Nanobody recognition of an archaeal Gar1 protein

The target is Gar1 from Candidatus Marsarchaeota group 2, a subunit of the H/ACA RNA-protein complex that converts uridine to pseudouridine in RNA.

Target sequence: MRKLGKVLHYSKVSKRLIVKSKEADPVRGYVADKTGYIIGKVDEVFGPTGEPYFAIKPYSKIEPTKYLGEEVFLVPYSEQKGETRKGSRKASLRAGRKSSR

The binder is a nanobody of 122 residues, with this starting sequence: QVQLVESGGGLVQAGASLRLSCAASGSVSTSGTIDMGWYRQAPGKQRELVAAINLDSGSTNYADSVKGRFTISRDRAKNMVYLQMNSLKPEDTAVYYCNFVLLTDDDIYQSWGQGTQVTVSS

Numbering runs sequentially along each chain and follows no antibody scheme. The site on Gar1 consists largely of loops, including Lys34 to Ile38, Tyr59 to Lys61, and Pro76 to Ser78. They present tyrosine rings, aliphatic surface, lysines and exposed backbone, which the nanobody meets with both its framework and its three CDR loops. All structures and binding outcomes described here are computed rather than measured. Each step is made from the best design so far and compared with it.

1. Q110W replaces a CDR3 glutamine that lies against target Tyr37 and Ile38 and hydrogen-bonds to the Ile38 backbone. The replacement is predicted to be severely damaging. The variant cannot be placed reliably on Gar1, so its contacts are unknown. A rigid indole probably cannot reproduce the backbone bond made by the slender amide, and the starting design stays in place.

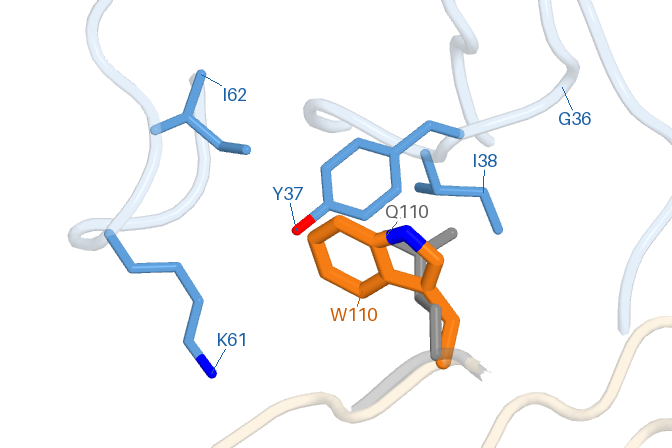
Q110W is shown with the old side chain in gray, the new one in orange, and target residues including Tyr37, Ile38 and Lys61 in blue. Dashes in these pictures mark polar contacts in a single prediction; the discussion ignores those that don't recur across predictions.

2. G26N and Q110L are made together. Gly26 in CDR1 shares a backbone hydrogen bond with target Arg94, while Gln110 engages target Tyr37 and Ile38. By the model, the variant is far less likely to bind, and no dependable complex emerges. Leucine is close to glutamine in size but has no side-chain hydrogen bond to offer. That could explain the result, although the loss of a flexible glycine may also count.

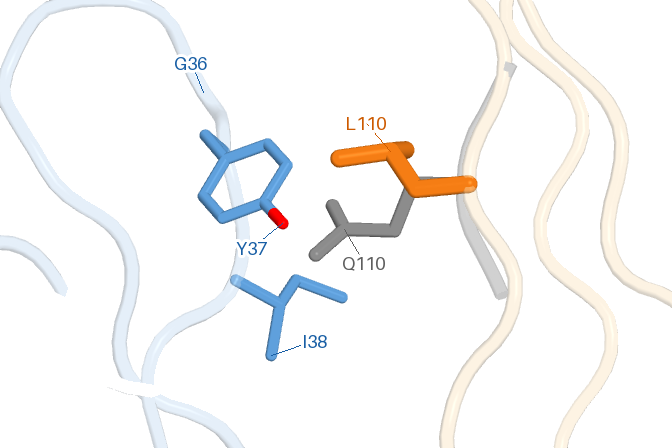
Q110L is shown beside target Gly36, Tyr37 and Ile38.

3. G26Y changes the same glycine, and L103M changes a CDR3 leucine resting on target Tyr30. The pair is predicted to be damaging and is dropped. The nanobody shifts, with Met103 still on Tyr30 and framework Trp112 reaching target Tyr37, but Tyr26 finds no lasting partner. Losing the bond to target Arg94 is a possible cause, though the two replacements cannot be separated.

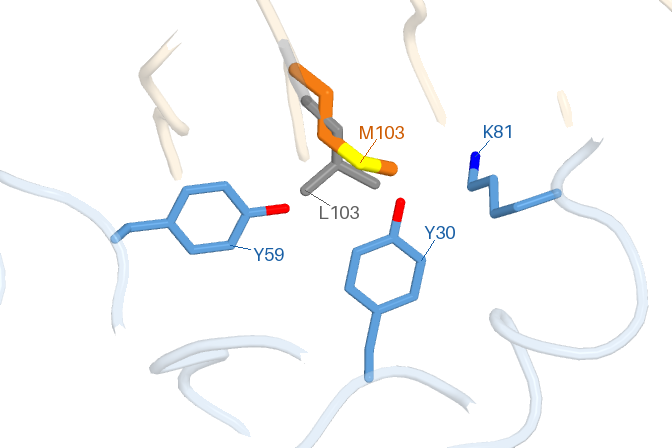
L103M is shown with target Tyr30, Tyr59 and Lys81.

4. V28T alters a CDR1 valine with no stable contact. I108V shortens a CDR3 isoleucine that sits against target Ile38 and Tyr59 and bonds through its backbone to Lys61. Together they are predicted to be tolerated, with no gain, and are not retained. Thr28 remains free and Val108 keeps all three partners, suggesting that the smaller branched side chain covers this patch adequately.

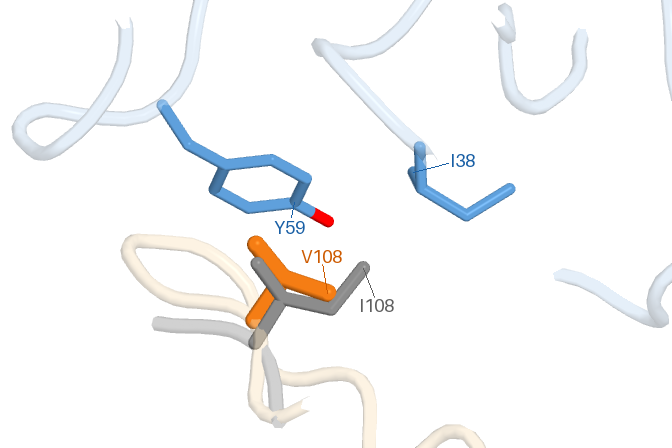
I108V is shown next to target Ile38 and Tyr59.

5. L103P puts proline in place of the leucine on target Tyr30. The model finds the variant about as likely to bind as the starting design, which is kept. Pro103 still meets the ring, and in a shifted arrangement binder Val28 forms a backbone hydrogen bond with target Ala91. The contact with Tyr30 apparently does not require the particular shape of leucine.

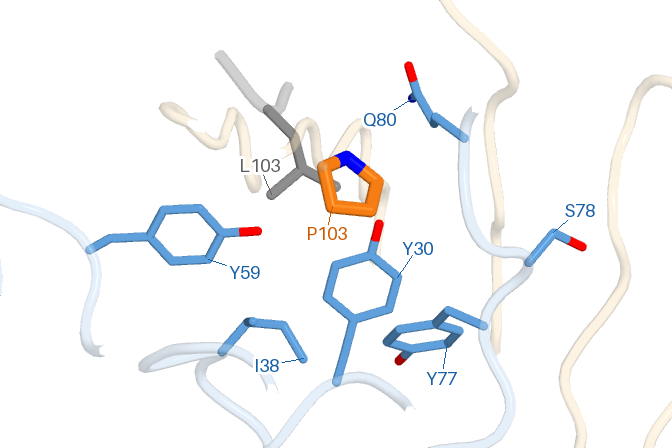
L103P is shown among target residues including Tyr30, Tyr59 and Tyr77.

6. L102Y changes the neighboring CDR3 leucine, which has no consistent contact with Gar1. It is predicted to be tolerated, without an advantage that would carry it forward. Tyr102 also lacks a partner, which probably explains the indifference. The backbone bond between binder Val28 and target Ala91 appears here too.

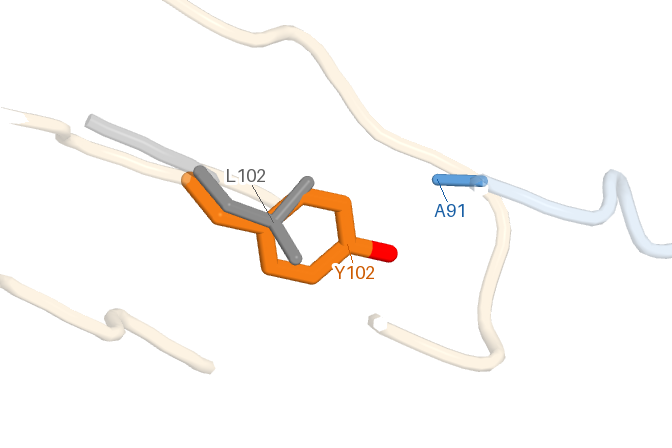
L102Y is shown with target Ala91.

7. V28I adds one carbon to the unengaged valine of CDR1. Predicted binding is essentially unchanged, and the replacement is set aside. Ile28 pairs its backbone with target Ala91, and binder Thr30 does the same with target Arg89. Both partners lie in the highly charged C-terminal stretch of Gar1, which may be too mobile for such bonds to add much.

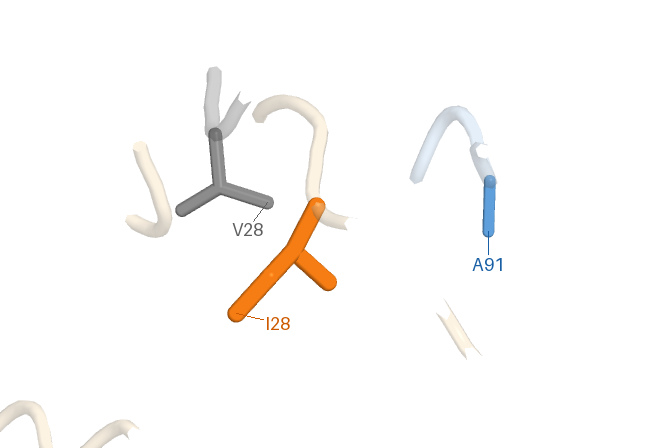
V28I is shown beside target Ala91.

8. T60G removes a CDR2 side chain that has no regular partner, and D106L replaces a CDR3 aspartate that grazes target Tyr59 and Ser60. This variant is much less likely to bind, by the model, and has no trustworthy placement. The sparse original contacts do not explain so large an effect. Glycine may loosen the nanobody backbone, or leucine may disfavor the CDR3 conformation.

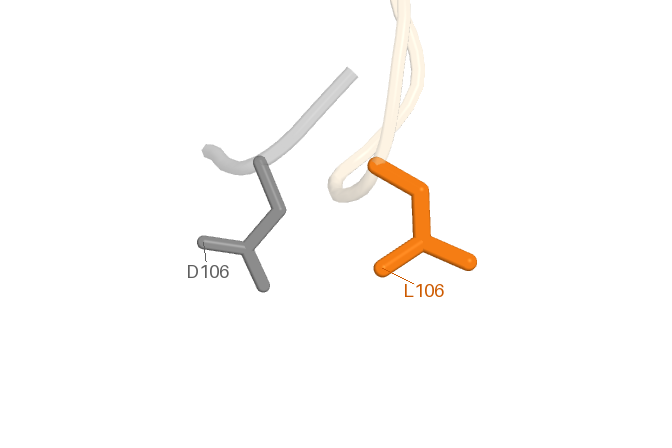
D106L is shown with no target residue near enough to draw.

9. T30Y places an aromatic ring at a CDR1 position where threonine makes no sustained contact. The replacement is predicted to be tolerated but brings no benefit, so the starting design remains the best so far. The new binder tyrosine only brushes target Lys90 and Ala91, presumably burying too little surface to matter.

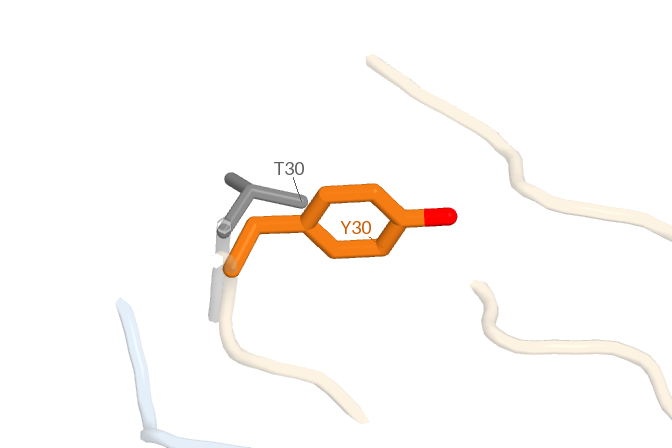
T30Y is shown on the binder, with no target residue within drawing range.

10. D106Y changes only the aspartate at the edge of target Tyr59 and Ser60. It is predicted to be damaging. Tyr106 makes just a glancing contact with Tyr59, and a new contact between framework Tyr39 and target Met1 does not compensate. Taken with step 8, this suggests that a small polar residue suits this part of CDR3, perhaps by supporting the shape of the loop.

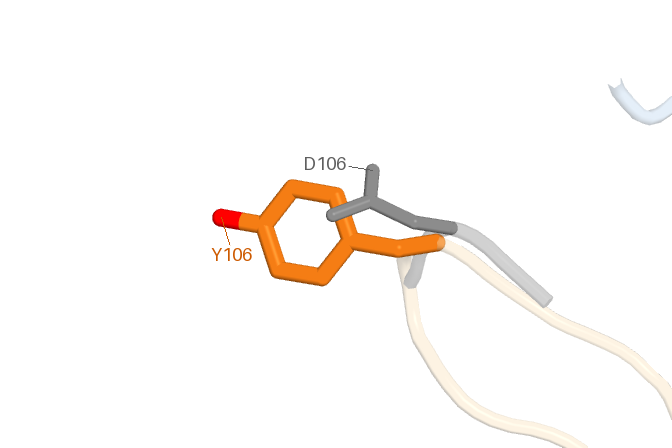
D106Y is shown with no target residue close enough to include.

11. S31H and D35L alter two CDR1 residues: a serine in light contact with target Ser88 and Arg89, and an aspartate lying against target Tyr77. By the model, the variant is less likely to bind. His31 meets target Lys90, Leu35 stays on Tyr77, and binder Leu103 gains target Tyr59. The nanobody moves, however, separating its Arg47 from target Thr35 and its Val101 from Tyr77. The new packing may not repay that displacement, and neither replacement is kept.

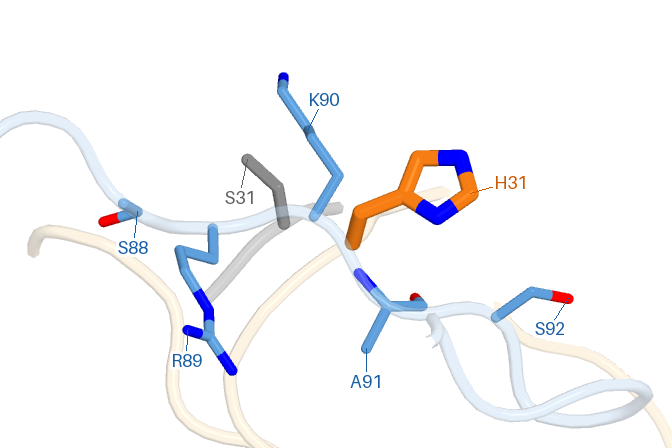
S31H is shown alongside the target segment from Ser88 to Ser92.

12. L103W and D107W introduce two tryptophans into CDR3, where Leu103 touches target Tyr30 and Asp107 forms a salt bridge with target Lys61. The combination is predicted to be strongly damaging, leaving no reliable picture of the complex. Tryptophan cannot preserve the charge pair, and two bulky rings may crowd the loop. Either replacement could be responsible.

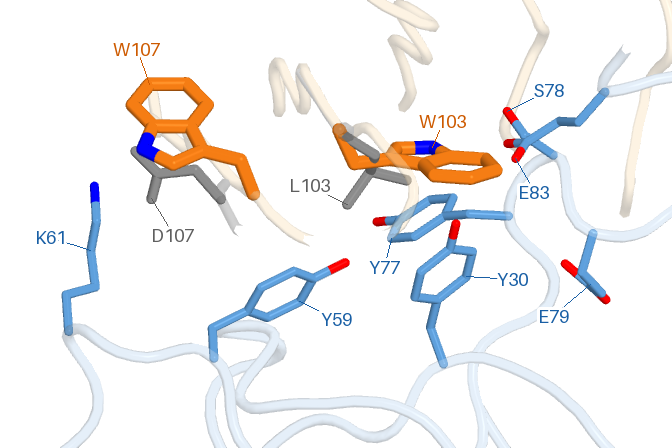
L103W and D107W are shown with target residues including Tyr30, Tyr59, Lys61 and Tyr77.

13. D35H replaces the CDR1 aspartate beside target Tyr77. It is predicted to be advantageous, and the variant becomes the best design so far. His35 lies against both Tyr77 and Ser78 of the target and hydrogen-bonds to the Ser78 backbone. Elsewhere, binder Thr33 gains target Glu79, binder Asp105 comes near that like charge, and binder Val101 loses Tyr77. The imidazole probably helps by combining a flat packing surface with hydrogen bonding, which the leucine of step 11 cannot do.

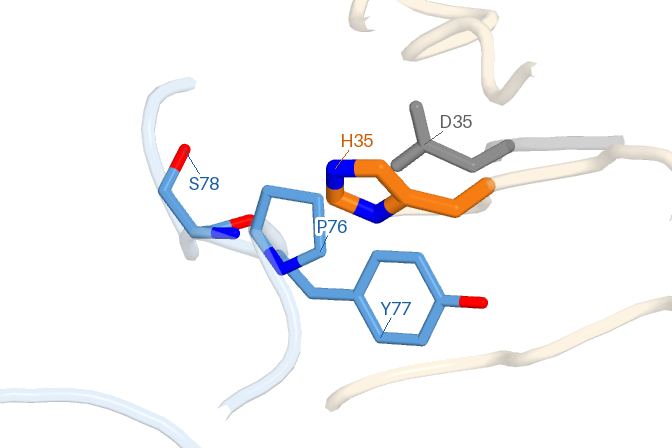
D35H is shown with target Pro76, Tyr77 and Ser78.

14. H35P exchanges the histidine on target Tyr77 and Ser78 for proline, while D56Y replaces a CDR2 aspartate that now touches target Lys81. The model makes this variant far less likely to bind and gives it no credible orientation. Proline cannot supply the histidine's hydrogen bond and may distort the local backbone, though Tyr56 may share the responsibility. The D35H design is retained.

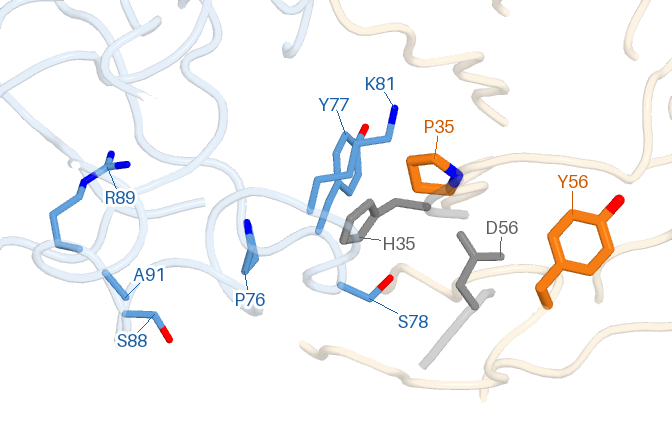
H35P and D56Y are shown with target residues including Tyr77, Ser78 and Lys81.

15. L103D puts a carboxylate in place of the leucine on target Tyr30, and I108V trims the isoleucine on target Ile38 and Tyr59. The pair is predicted to be advantageous, and both join D35H in the best design so far. Asp103 contacts and hydrogen-bonds to target Tyr30 and Tyr59 and forms a salt bridge with target Lys41, while Val108 preserves the earlier packing. As the nanobody resettles, His35 also bonds to target Tyr30, framework Leu49 reaches target Tyr77, and binder Thr33 and Asp105 leave target Glu79. Because I108V appears neutral in step 4, the fit of aspartate to two tyrosines and a lysine is the likelier source of the gain, although L103D is not tested alone.

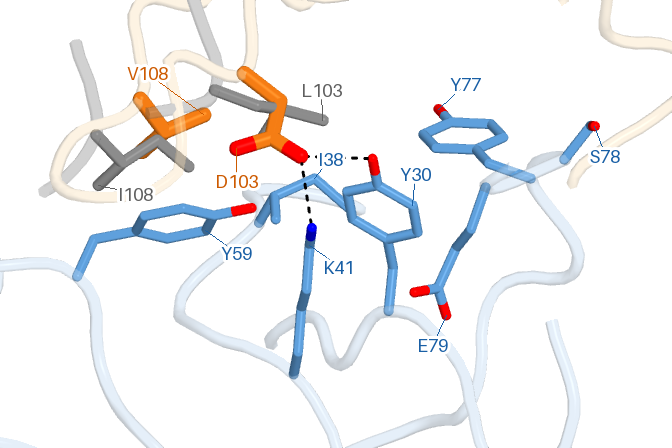
L103D and I108V are shown with target residues including Tyr30, Ile38, Lys41 and Tyr59.

16. N61K replaces a CDR2 asparagine that touches target Pro76 and bonds to its backbone. D103N neutralizes the aspartate held by target Tyr30, Tyr59 and Lys41. The step is predicted to be severely damaging and is discarded. Asn103 keeps its bonds to both tyrosines but loses the salt bridge, and binder Lys61 only skims target Pro76 and Ser78. In the shifted complex, His35 loses its bond to target Tyr30 and its contact with Ser78, and a new salt bridge from binder Asp106 to target Lys57 does not make up the difference. The charge at position 103, the backbone bond from position 61, or both probably matter.

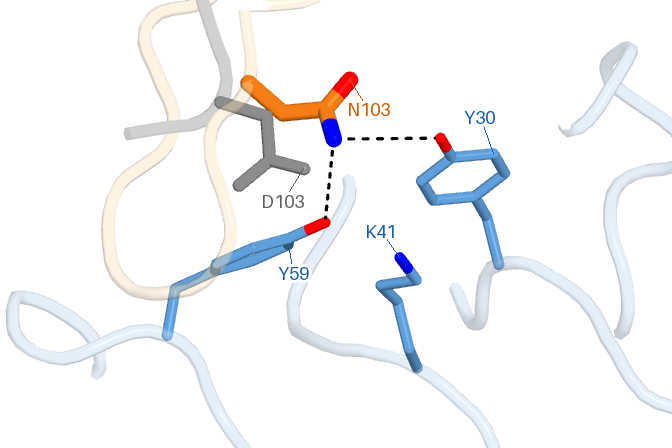
D103N is shown with target Tyr30, Lys41 and Tyr59.

17. Q110M substitutes a flexible, nonpolar chain for the glutamine that rests on target Tyr37 and Ile38 and bonds to the Ile38 backbone. The variant is much less likely to bind, by the model, and its position on Gar1 is uncertain. Methionine approximates the shape of glutamine, so bulk alone is a poor explanation. A need for the amide's hydrogen bond fits this result as well as those with tryptophan and leucine.

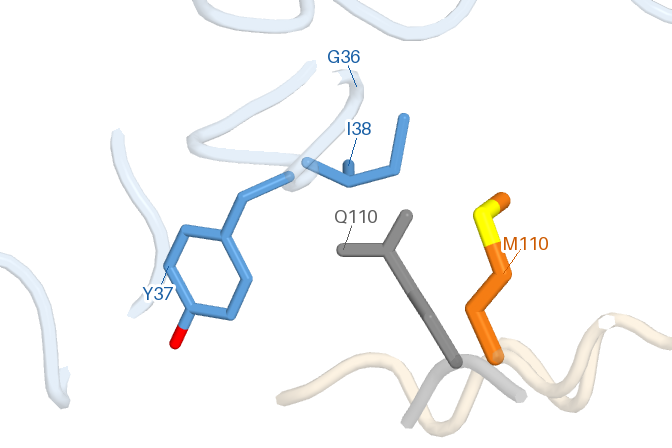
Q110M is shown beside target Gly36, Tyr37 and Ile38.

18. N54I changes a CDR2 asparagine that, in the best design so far, makes only faint contact with target Ser78 and Gln80. The replacement is predicted to be damaging. Ile54 settles against Ser78, but the nanobody shifts: His35 loses its packing there, Asn61 loses its packing on target Pro76, and framework Gln46 loses a hydrogen bond to the backbone of target Lys34. The local gain seems to come at the expense of the wider fit.

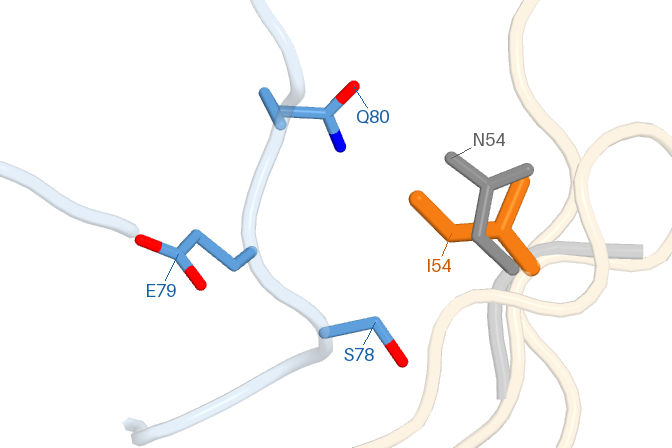
N54I is shown with target Ser78, Glu79 and Gln80.

The best design overall is that of step 15, carrying D35H, L103D and I108V. By the model it is far more likely to bind than the starting nanobody, although its interface is predicted with only moderate confidence.

Final sequence: QVQLVESGGGLVQAGASLRLSCAASGSVSTSGTIHMGWYRQAPGKQRELVAAINLDSGSTNYADSVKGRFTISRDRAKNMVYLQMNSLKPEDTAVYYCNFVLDTDDDVYQSWGQGTQVTVSS

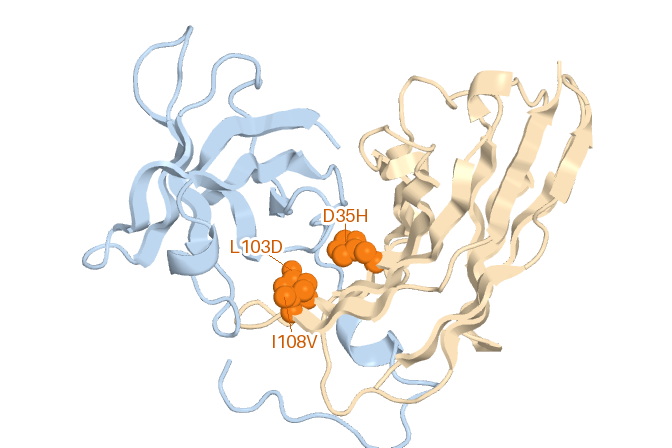
The final complex is shown with the target in pale blue, the binder in pale orange, and the side chains that differ from the start as orange spheres.

Against this face of Gar1, the predictions favor side chains that both pack and form hydrogen bonds. In the binder, these are glutamine at 110 for the backbone of target Ile38, histidine at 35 among target Tyr30, Tyr77 and Ser78, and probably aspartate at 103 for target Tyr30, Tyr59 and Lys41. Compact aliphatic residues, valine at 101 and valine or isoleucine at 108, cover target Ile38. Binder Tyr39 and Asn99 bond to target Tyr77, and Asn61 to the backbone of target Pro76. Framework Gln46, Leu49 and Trp112 extend the modelled interface, though no replacement tests them.

The predictions disfavor hydrophobic replacements for binder Gln110, Asn54 and Asp106, even where the existing contact is light. Less certainly, because the evidence comes from paired replacements, they argue against leucine or proline at 35, lysine at 61, asparagine in place of Asp103, tryptophans at 103 and 107, and the loss of Gly26. Added contacts with target Arg89 to Ala91 bring no predicted benefit, and the gains lie in matching polar groups to the tyrosine-rich part of the site.